# Substitutions in a nanobody against a clostridial ferredoxin domain

The target, a 4Fe-4S ferredoxin-type domain-containing protein from Clostridia: MVIIDNNYCKGCFLCMHYCPKKIIDKSTNINGKGYAVPYIANPEECSNCKTCELICPELAITVEEGDN

The starting binder, a 125-residue nanobody (VHH): QVQLQESGGGLVQAGGSLRLSCAASGRTDSVFMMGWFRQAPGKEREFVAAILLDIGMTKYVDSVKGRFTISRDNSKNTVYLEMNSLKPEDTAVYYCGAMDLNYPPSYNYGGYAYWGQGTQVTVSS

Predicted starting complex, target first:
């Protein structure tokens, strides 16, 4: 599961550009600091690779695997 | 690769109005959002208003809600900031910024890749 805290996001969209499943898109939301923010379009297709978590310079993204 | 040009600043008395313009030129095809920021002397640049160019969704800082309106022209290469009921605390250099999906900025620590030179707004009491 991919969790994005939009309050921390500064809209660089590195997570969108580097997602290997291409499941991250721009949303229609603007956060309180004036940045456009991403969202997870197809969360069921996530491979849990953690690329988005590791690439985010603001540490706004957490990737949690289910109970396995 | 994208140039932003602000205009419309000036000196105005409290309670007055100004309209700022920001024209984007160059490779604007992936510019999807434009916004206005302002910076008073000795303070950090603060968010004022932004607009998503394709759908017209807007956001404002609370201190300008009901007084300022951001809009875009039909080409979506120019945005406006209509400022009404101006107060002395609105005095600042106003900057236009643009977000581009194809060029994440290394230089500004966020998604606003391009900035204009700024236009001075001075509100006298």
């Amino acid at each position: 599961m991919v969790i994005i805290d939009n309050n921390y996001c500064k809209g660089c969209f590195l997570c969108m550009h580097y997602c290997p499943k291409k499941i991250i898109d721009k949303s229609t939301n603007i956060n309180g600091k004036g940045y456009a923010v991403p969202y997870i379009a197809n969360p069921e297709e996530c491979s849990n690779c953690k690329t988005c978590e590791l690439i985010c310079p603001e540490l706004a993204i957490t990737v949690e695997e289910g109970d396995n | 690769q994208v140039q932003l040009q602000e205009s419309g600043g000036g000196l105005v008395q409290a309670g007055g109005s100004l309209r700022l313009s920001c024209a984007a030129s160059g490779r604007t095809d992936s510019v999807f959002m434009m916004g206005w920021f302002r910076q008073a002397p000795g303070k950090e640049r603060e968010f004022v208003a932004a607009i998503l160019l394709d759908i017209g969704m807007t956001k404002y800082v609370d201190s300008v809600k009901g007084r300022f309106t951001i809009s875009r022209d039909n080409s979506k290469n120019t945005v406006y900031l209509e400022m009404n009921s101006l107060k002395p605390e609105d005095t600042a250099v106003y900057y236009c910024g643009a977000m581009d999906l194809n060029y994440p900025p290394s230089y500004n620590y966020g998604g606003y890749a391009y900035w204009g030179q700024g236009t001075q707004v001075t509100v006298s009491s």

The site centers on the target's Thr28–Ala36 loop, along with the loop at Lys10–Phe13, helical His17 and Lys26 on a strand. All three nanobody CDRs touch it, as does framework Phe47. Numbering is sequential along each chain, not by an antibody scheme.

All structures and binding effects here are computed; none are measured. Each variant is made from, and compared with, the reference: the best design so far. Substitutions are always in the binder.

## Asp29→Glu

Tighter or looser binding after Asp29→Glu?

Result: Neither, really, in the prediction. This CDR1 position has no lasting target contact with either residue, so a longer acidic side chain seems to make little difference. The starting design remains the reference.

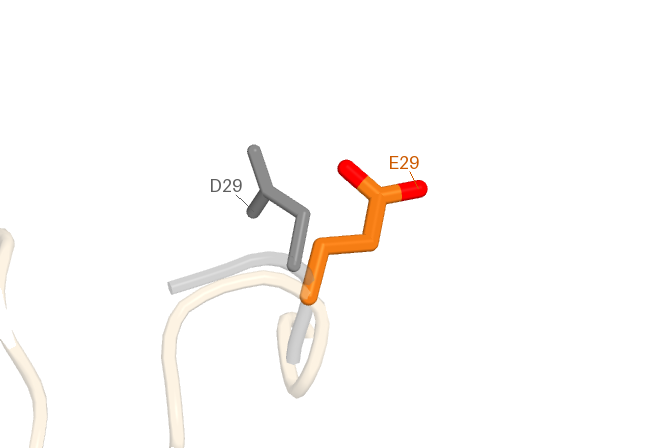
Asp29→Glu, with the old side chain gray and the new one orange; target residues, blue in these close-ups, are too distant to appear here. These views use one predicted model apiece and draw its polar contacts as dashes; some don't hold up in repeat predictions, and the text doesn't count them.

## Met33→Val and Lys59→Arg

What consequence do Met33→Val and Lys59→Arg have for binding?

Result: Predicted binding becomes stronger, and this variant becomes the reference. In CDR1, Met33 lies against target Ile30, Tyr35 and Ala36, whereas valine only grazes Ala36. In CDR2, arginine keeps lysine's contact with Ile30 and adds a hydrogen bond to its backbone. Binder Met57 gains contact with Ile30, and binder Met99 with Tyr35, perhaps making up for the smaller valine. Neither substitution can be credited alone.

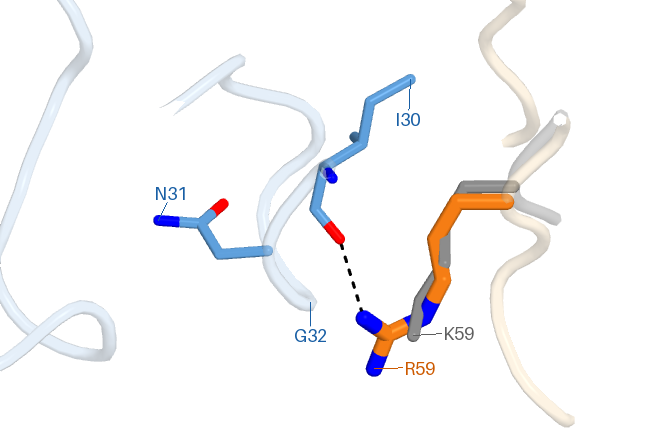
Lys59→Arg beside target Ile30, Asn31 and Gly32.

## Arg59→Lys and Tyr107→Trp

Judge the variant with Arg59→Lys and Tyr107→Trp: does binding drop?

Result: No, it is predicted to hold steady. Lysine loses the backbone hydrogen bond but rests against target Ile30 and Asn31. In CDR3, tryptophan gives up Tyr107's contacts with target Leu14 and Pro57. Neither the bond nor those contacts appear essential, and the reference stays.

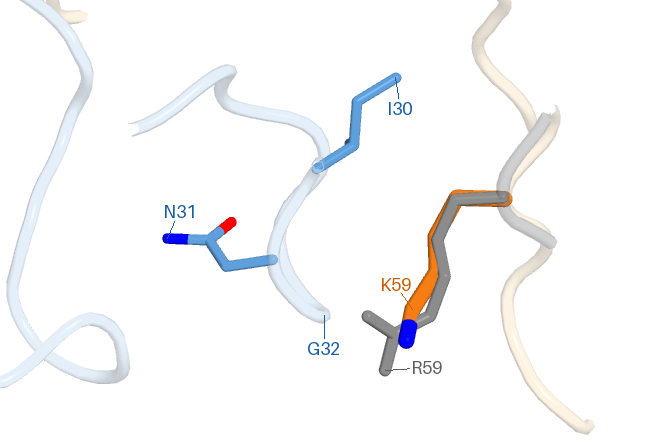
Arg59→Lys beside target Ile30, Asn31 and Gly32.

## Pro105→Leu

Would Pro105→Leu make this binder worse or better?

Result: Neither, as modelled. CDR3 Pro105 touches target Cys12, while leucine finds no stable partner. That contact probably contributes little, and the reference keeps its proline.

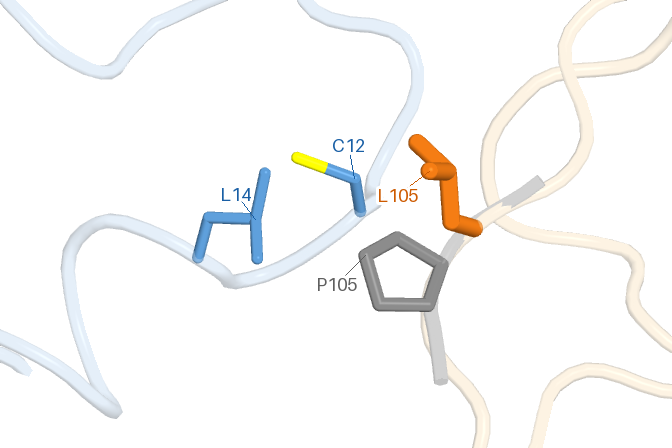
Pro105→Leu near target Cys12 and Leu14.

## Met99→Gly

With Met99→Gly, is binding tightened or loosened?

Result: Seemingly neither, by the prediction. Removing this CDR3 side chain erases contacts with target Gly11, Tyr35 and Ala36, and binder Phe32 loses touch with target Lys26. These losses do not explain the unchanged outcome. Met99 is retained.

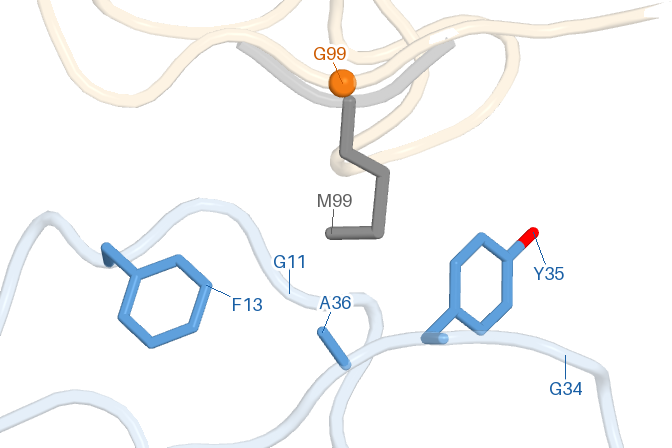
Met99→Gly amid target Gly11, Phe13, Gly34, Tyr35 and Ala36.

## Phe32→Lys and Ile55→Leu

I need a binder at least as good as the reference. Does Phe32→Lys with Ile55→Leu clear that bar?

Result: No, its predicted binding falls far short, and it cannot be placed reliably on the target. CDR1 Phe32 normally meets target Phe13, Lys26 and Ala36, and CDR2 Ile55 meets Thr28. Replacing an aromatic ring with a positive charge beside Lys26 is the likelier problem, though the two changes are not separated.

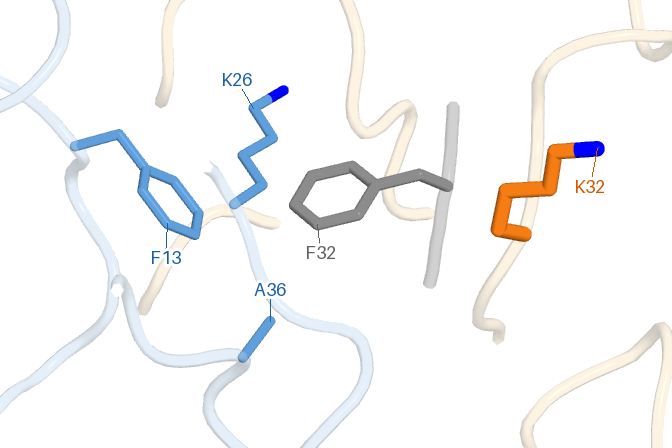
Phe32→Lys near target Phe13, Lys26 and Ala36.

## Leu52→Thr and Gly111→His

Tighter or looser after Leu52→Thr and Gly111→His?

Result: Much looser, as predicted, with no dependable bound arrangement. In the reference, CDR2 Leu52 covers target Thr28 and Ile30, and CDR3 Gly111 forms a backbone-to-backbone hydrogen bond with target Lys10. Threonine offers less nonpolar surface, and histidine may crowd that close backbone approach. Either could be responsible.

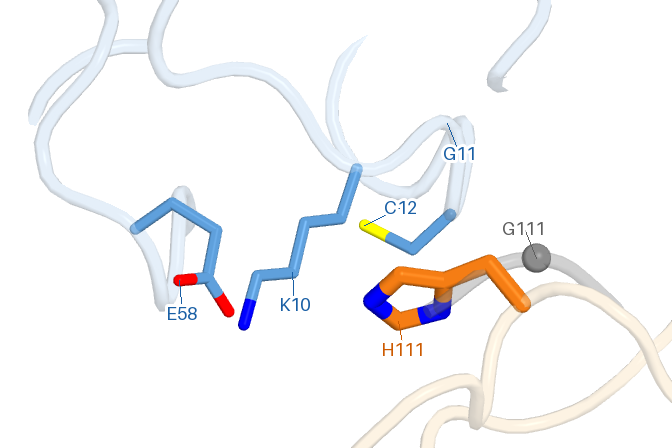
Gly111→His near target Lys10, Gly11, Cys12 and Glu58.

## Tyr107→Ala

What does Tyr107→Ala do to binding?

Result: Essentially nothing; predicted binding is unchanged. Alanine loses the ring's contacts with target Leu14 and Pro57. Together with the tryptophan variant, this suggests that Tyr107 is dispensable, although the reference keeps it.

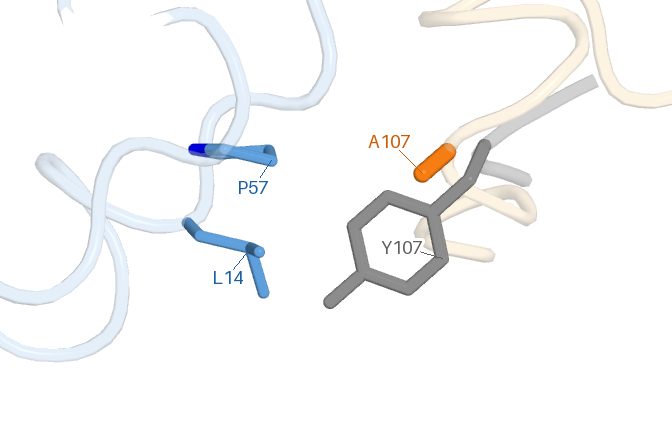
Tyr107→Ala near target Leu14 and Pro57.

## Met57→His and Tyr109→Leu

Does binding drop with Met57→His and Tyr109→Leu?

Result: Yes, it is predicted to drop. In CDR2, histidine trades methionine's contacts with target Asn29 and Ile30 for a hydrogen bond to the Thr28 backbone. In CDR3, leucine loses Tyr109's faint touch on target Tyr35. The new bond may be a poor exchange for nonpolar cover of Ile30, but position 109 could also contribute.

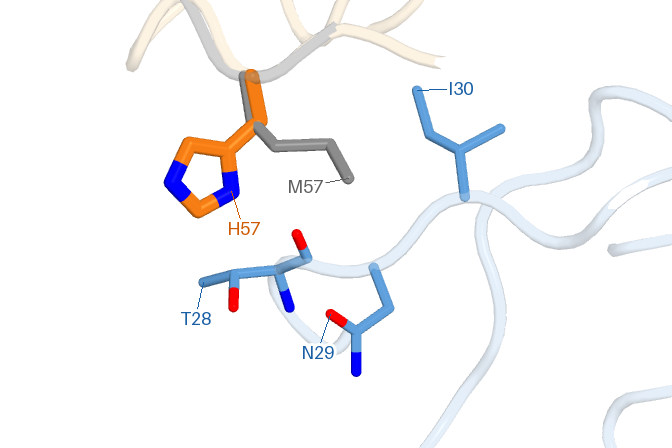
Met57→His beside target Thr28, Asn29 and Ile30.

## Arg59→His and Tyr107→Leu

Would Arg59→His with Tyr107→Leu make the binder worse or better?

Result: Far worse in the prediction, which leaves its placement uncertain. At stake are Arg59's hydrogen bond and contact with target Ile30, and Tyr107's contacts with target Leu14 and Pro57. Because position 107 tolerates alanine, suspicion falls on His59, which lacks the reach and reliable positive charge of arginine or lysine.

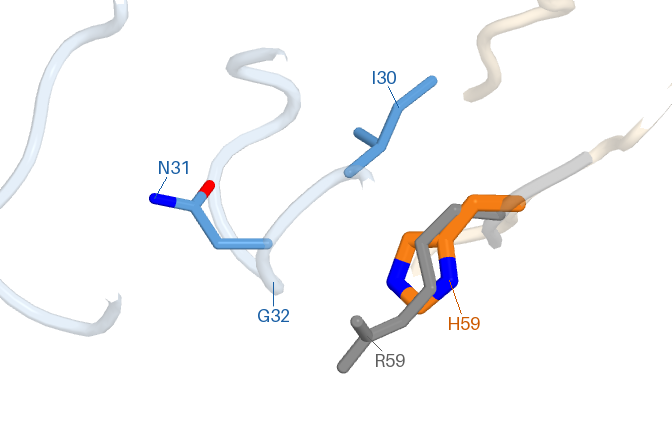
Arg59→His beside target Ile30, Asn31 and Gly32.

## Arg59→Lys and Tyr112→Phe

With Arg59→Lys and Tyr112→Phe, is binding tightened or loosened?

Result: Greatly loosened, by the look of the prediction, and no trustworthy complex emerges. CDR3 Tyr112 lies against target Gly34 and Tyr35 and hydrogen-bonds to the Gly34 backbone. Phenylalanine keeps the ring but lacks the hydroxyl. Since Lys59 beside target Ile30 is tolerated in an earlier variant, the missing hydroxyl is the likelier cause, though the two losses may compound.

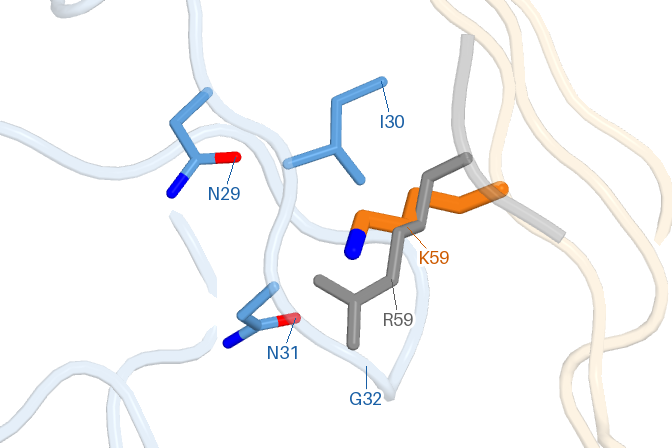
Arg59→Lys beside target Asn29, Ile30, Asn31 and Gly32.

## Ile51→Tyr

Does the Ile51→Tyr variant at least match the reference?

Result: No, predicted binding is far weaker, with no convincing fit to the target. CDR2 Ile51 only brushes target Ile30, so lost contact explains little. This position usually points into a nanobody's core, where a bulky tyrosine could distort CDR2.

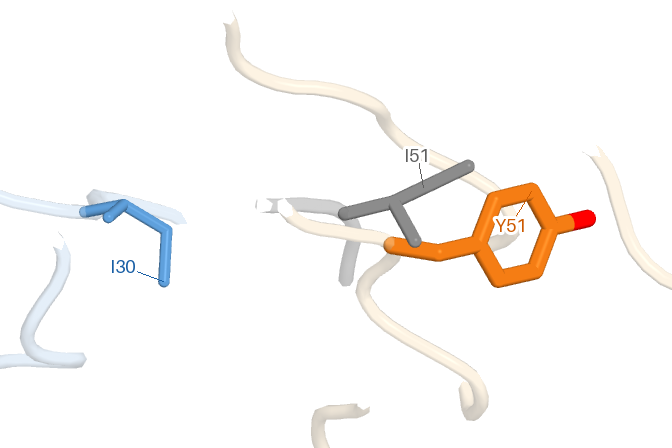
Ile51→Tyr near target Ile30.

## Arg59→Gly and Leu101→Ala

Tighter or looser after Arg59→Gly and Leu101→Ala?

Result: Much looser, according to the prediction. Gly59 loses the hydrogen bond and scarcely reaches target Ile30, and binder Met57 loses its Ile30 contact too. In CDR3, Leu101 sits against target Phe13 and Lys26, while alanine keeps only a trace of the latter contact. Two parts of the interface thin out together, so their shares of the loss are unknown.

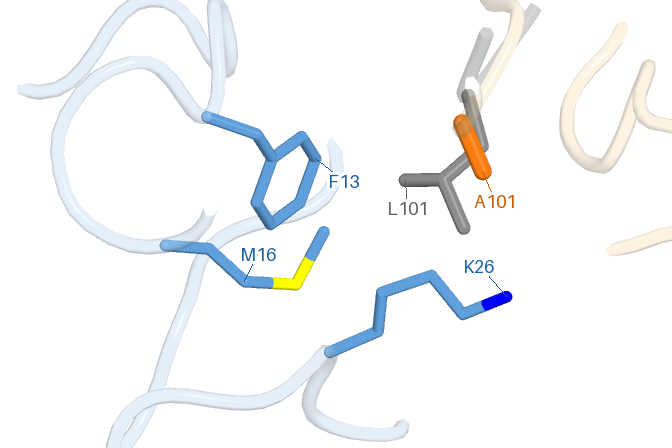
Leu101→Ala near target Phe13, Met16 and Lys26.

## Leu101→Gln and Tyr112→Gln

What consequence do Leu101→Gln and Tyr112→Gln have for binding?

Result: Predicted binding becomes far weaker, and the binder's position is unresolved. Glutamine puts a polar amide where leucine meets target Phe13 and Lys26. At 112 it can still form hydrogen bonds, but has no ring to lay against target Gly34 and Tyr35. Either change could account for the decline.

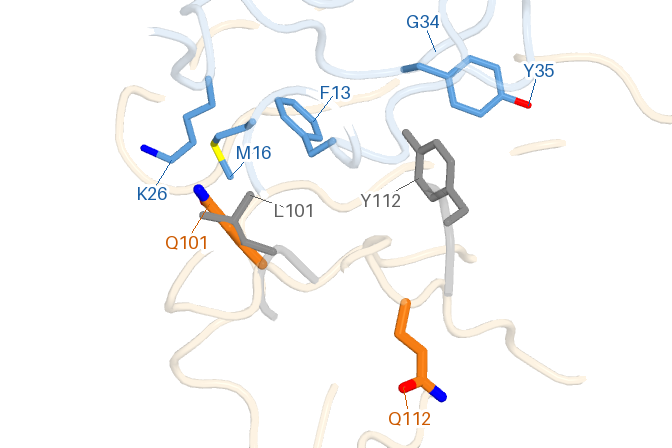
Leu101→Gln and Tyr112→Gln laid onto the reference's pose, with target Phe13, Met16, Lys26, Gly34 and Tyr35.

## Leu52→Met and Gly110→Asp

Judge Leu52→Met with Gly110→Asp: does binding drop?

Result: No, predicted binding climbs, and this variant becomes the reference. Methionine preserves leucine's contacts with target Thr28 and Ile30. In CDR3, Gly110 only skims target Lys10 and Tyr35, whereas aspartate rests against Tyr35 and hydrogen-bonds to it. Binder Pro104 also gains contact with target His17, and binder Tyr109 with Leu14 and Pro57. A better-seated CDR3 is a plausible reason, though neither substitution is tested alone.

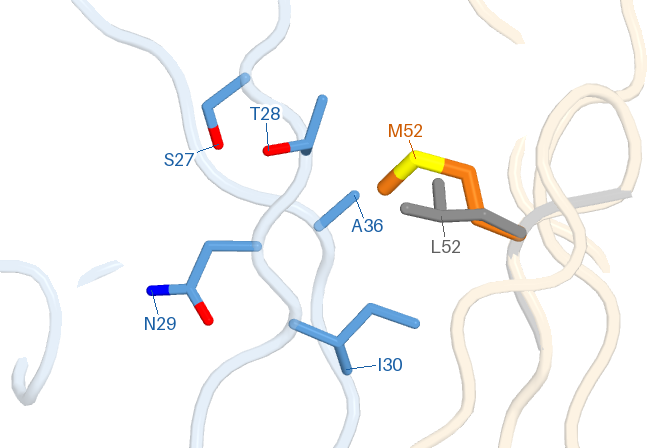
Leu52→Met among target Ser27, Thr28, Asn29, Ile30 and Ala36.

## Met99→Pro and Pro104→Ala

Would Met99→Pro with Pro104→Ala make the binder worse or better?

Result: Much worse, as modelled. Position 99 loses target Gly11, Tyr35 and Ala36, and position 104 loses His17. Binder Asp54's salt bridge to target Lys26 disappears, as do binder Leu101's contact with Met16 and its backbone hydrogen bond to His17. Adding one proline and removing another may reshape CDR3, which would fit such widespread losses.

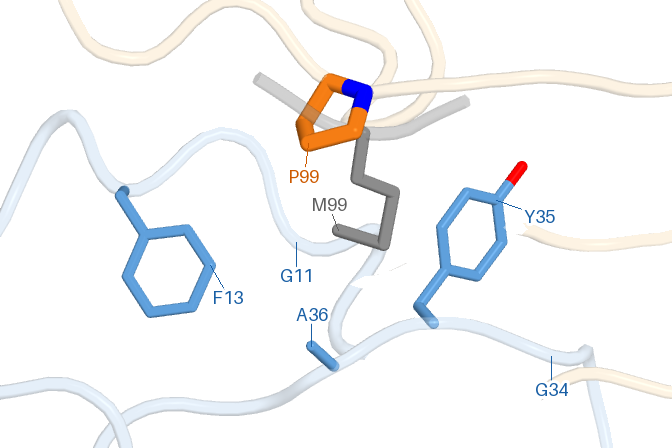
Met99→Pro amid target Gly11, Phe13, Gly34, Tyr35 and Ala36.

## Tyr109→Asp and Asp110→Arg

With Tyr109→Asp and Asp110→Arg, is binding tightened or loosened?

Result: Loosened, the prediction suggests. Asp109 abandons the nonpolar target residues Leu14 and Pro57. Arg110 loses the hydrogen bond to target Tyr35 and only grazes it and Lys10, whose like charge may be unfavorable. Binder Pro104 also leaves target His17. Both substitutions remove contacts, so neither can be singled out.

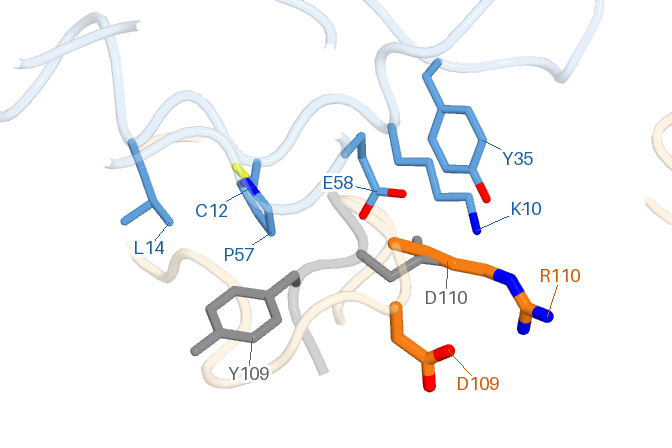
Tyr109→Asp and Asp110→Arg near target Lys10, Cys12, Leu14, Tyr35, Pro57 and Glu58.

## Met99→Val

I need a binder at least as good as the reference. Does Met99→Val clear that bar?

Result: No, it is predicted to fall short. Valine loses target Tyr35 and Ala36 and hardly reaches Gly11. Binder Met52 gains target Asn29 and Ala36, but binder Leu101 and Pro104 lose Met16 and His17, respectively. Glycine is tolerated here in the previous reference, so size alone is an unlikely explanation. Valine's branching near the backbone may shift CDR3, or the current reference may depend more on methionine.

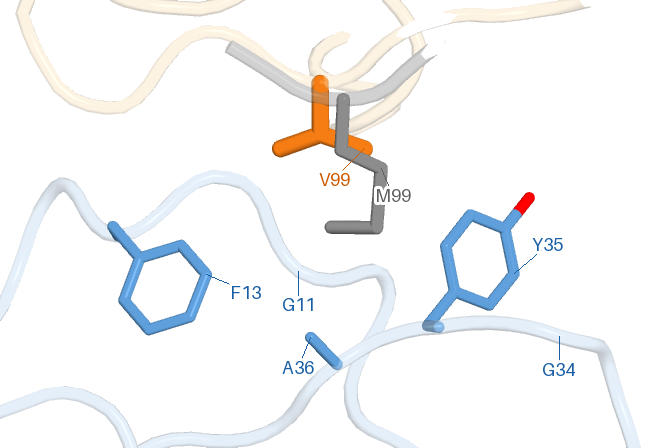
Met99→Val amid target Gly11, Phe13, Gly34, Tyr35 and Ala36.

## Asn108→Pro

Tighter or looser binding after Asn108→Pro?

Result: Tighter in the prediction, and this variant becomes the reference. Neither residue makes lasting contact with the target, so contacts do not explain the gain. Proline restricts the backbone and may hold CDR3 nearer its bound shape.

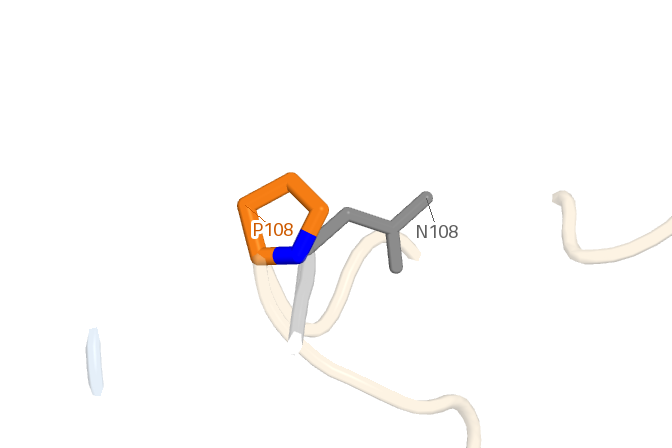
Asn108→Pro, with no target residue close enough to be drawn.

## What this target wants from a binder

The best design overall: QVQLQESGGGLVQAGGSLRLSCAASGRTDSVFVMGWFRQAPGKEREFVAAIMLDIGMTRYVDSVKGRFTISRDNSKNTVYLEMNSLKPEDTAVYYCGAMDLNYPPSYPYDGYAYWGQGTQVTVSS

It carries Met33→Val, Leu52→Met, Lys59→Arg, Gly110→Asp and Asn108→Pro. Its predicted binding is far better than the starting design's, and its interface is modelled with confidence.

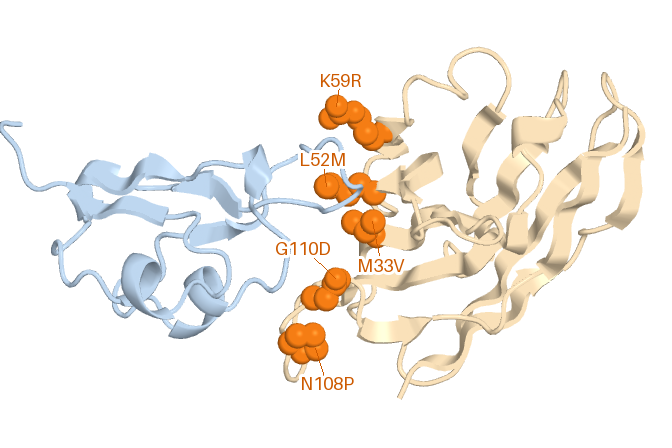
The final complex, with the target pale blue, the binder pale orange and side chains that differ from the start as orange spheres.

Around target Thr28 and Ile30, the predictions favor nonpolar CDR2 side chains, namely Met52 and Ile55, with Ile51 left intact and a long, positive residue at 59. Around target Phe13 and Lys26, they favor aromatic Phe32 and aliphatic Leu101, while binder Asp54 supplies a salt bridge.

Along the target's Gly34–Tyr35 stretch, they favor Tyr112 with its hydroxyl and Asp110 as a hydrogen-bond partner, with Met99 alongside. Binder Gly111 allows a close backbone approach to target Lys10, and Tyr109 covers Leu14 and Pro57. Proline at 108 helps without steady contact, while positions 29, 105 and 107 show some tolerance.

The predictions disfavor tyrosine at 51 and valine at 99. On the less certain evidence of paired substitutions, they also disfavor charge at 32, small or polar residues at 101, histidine or glycine at 59, proline at 99, bulk at 111 and loss of the tyrosine at 112.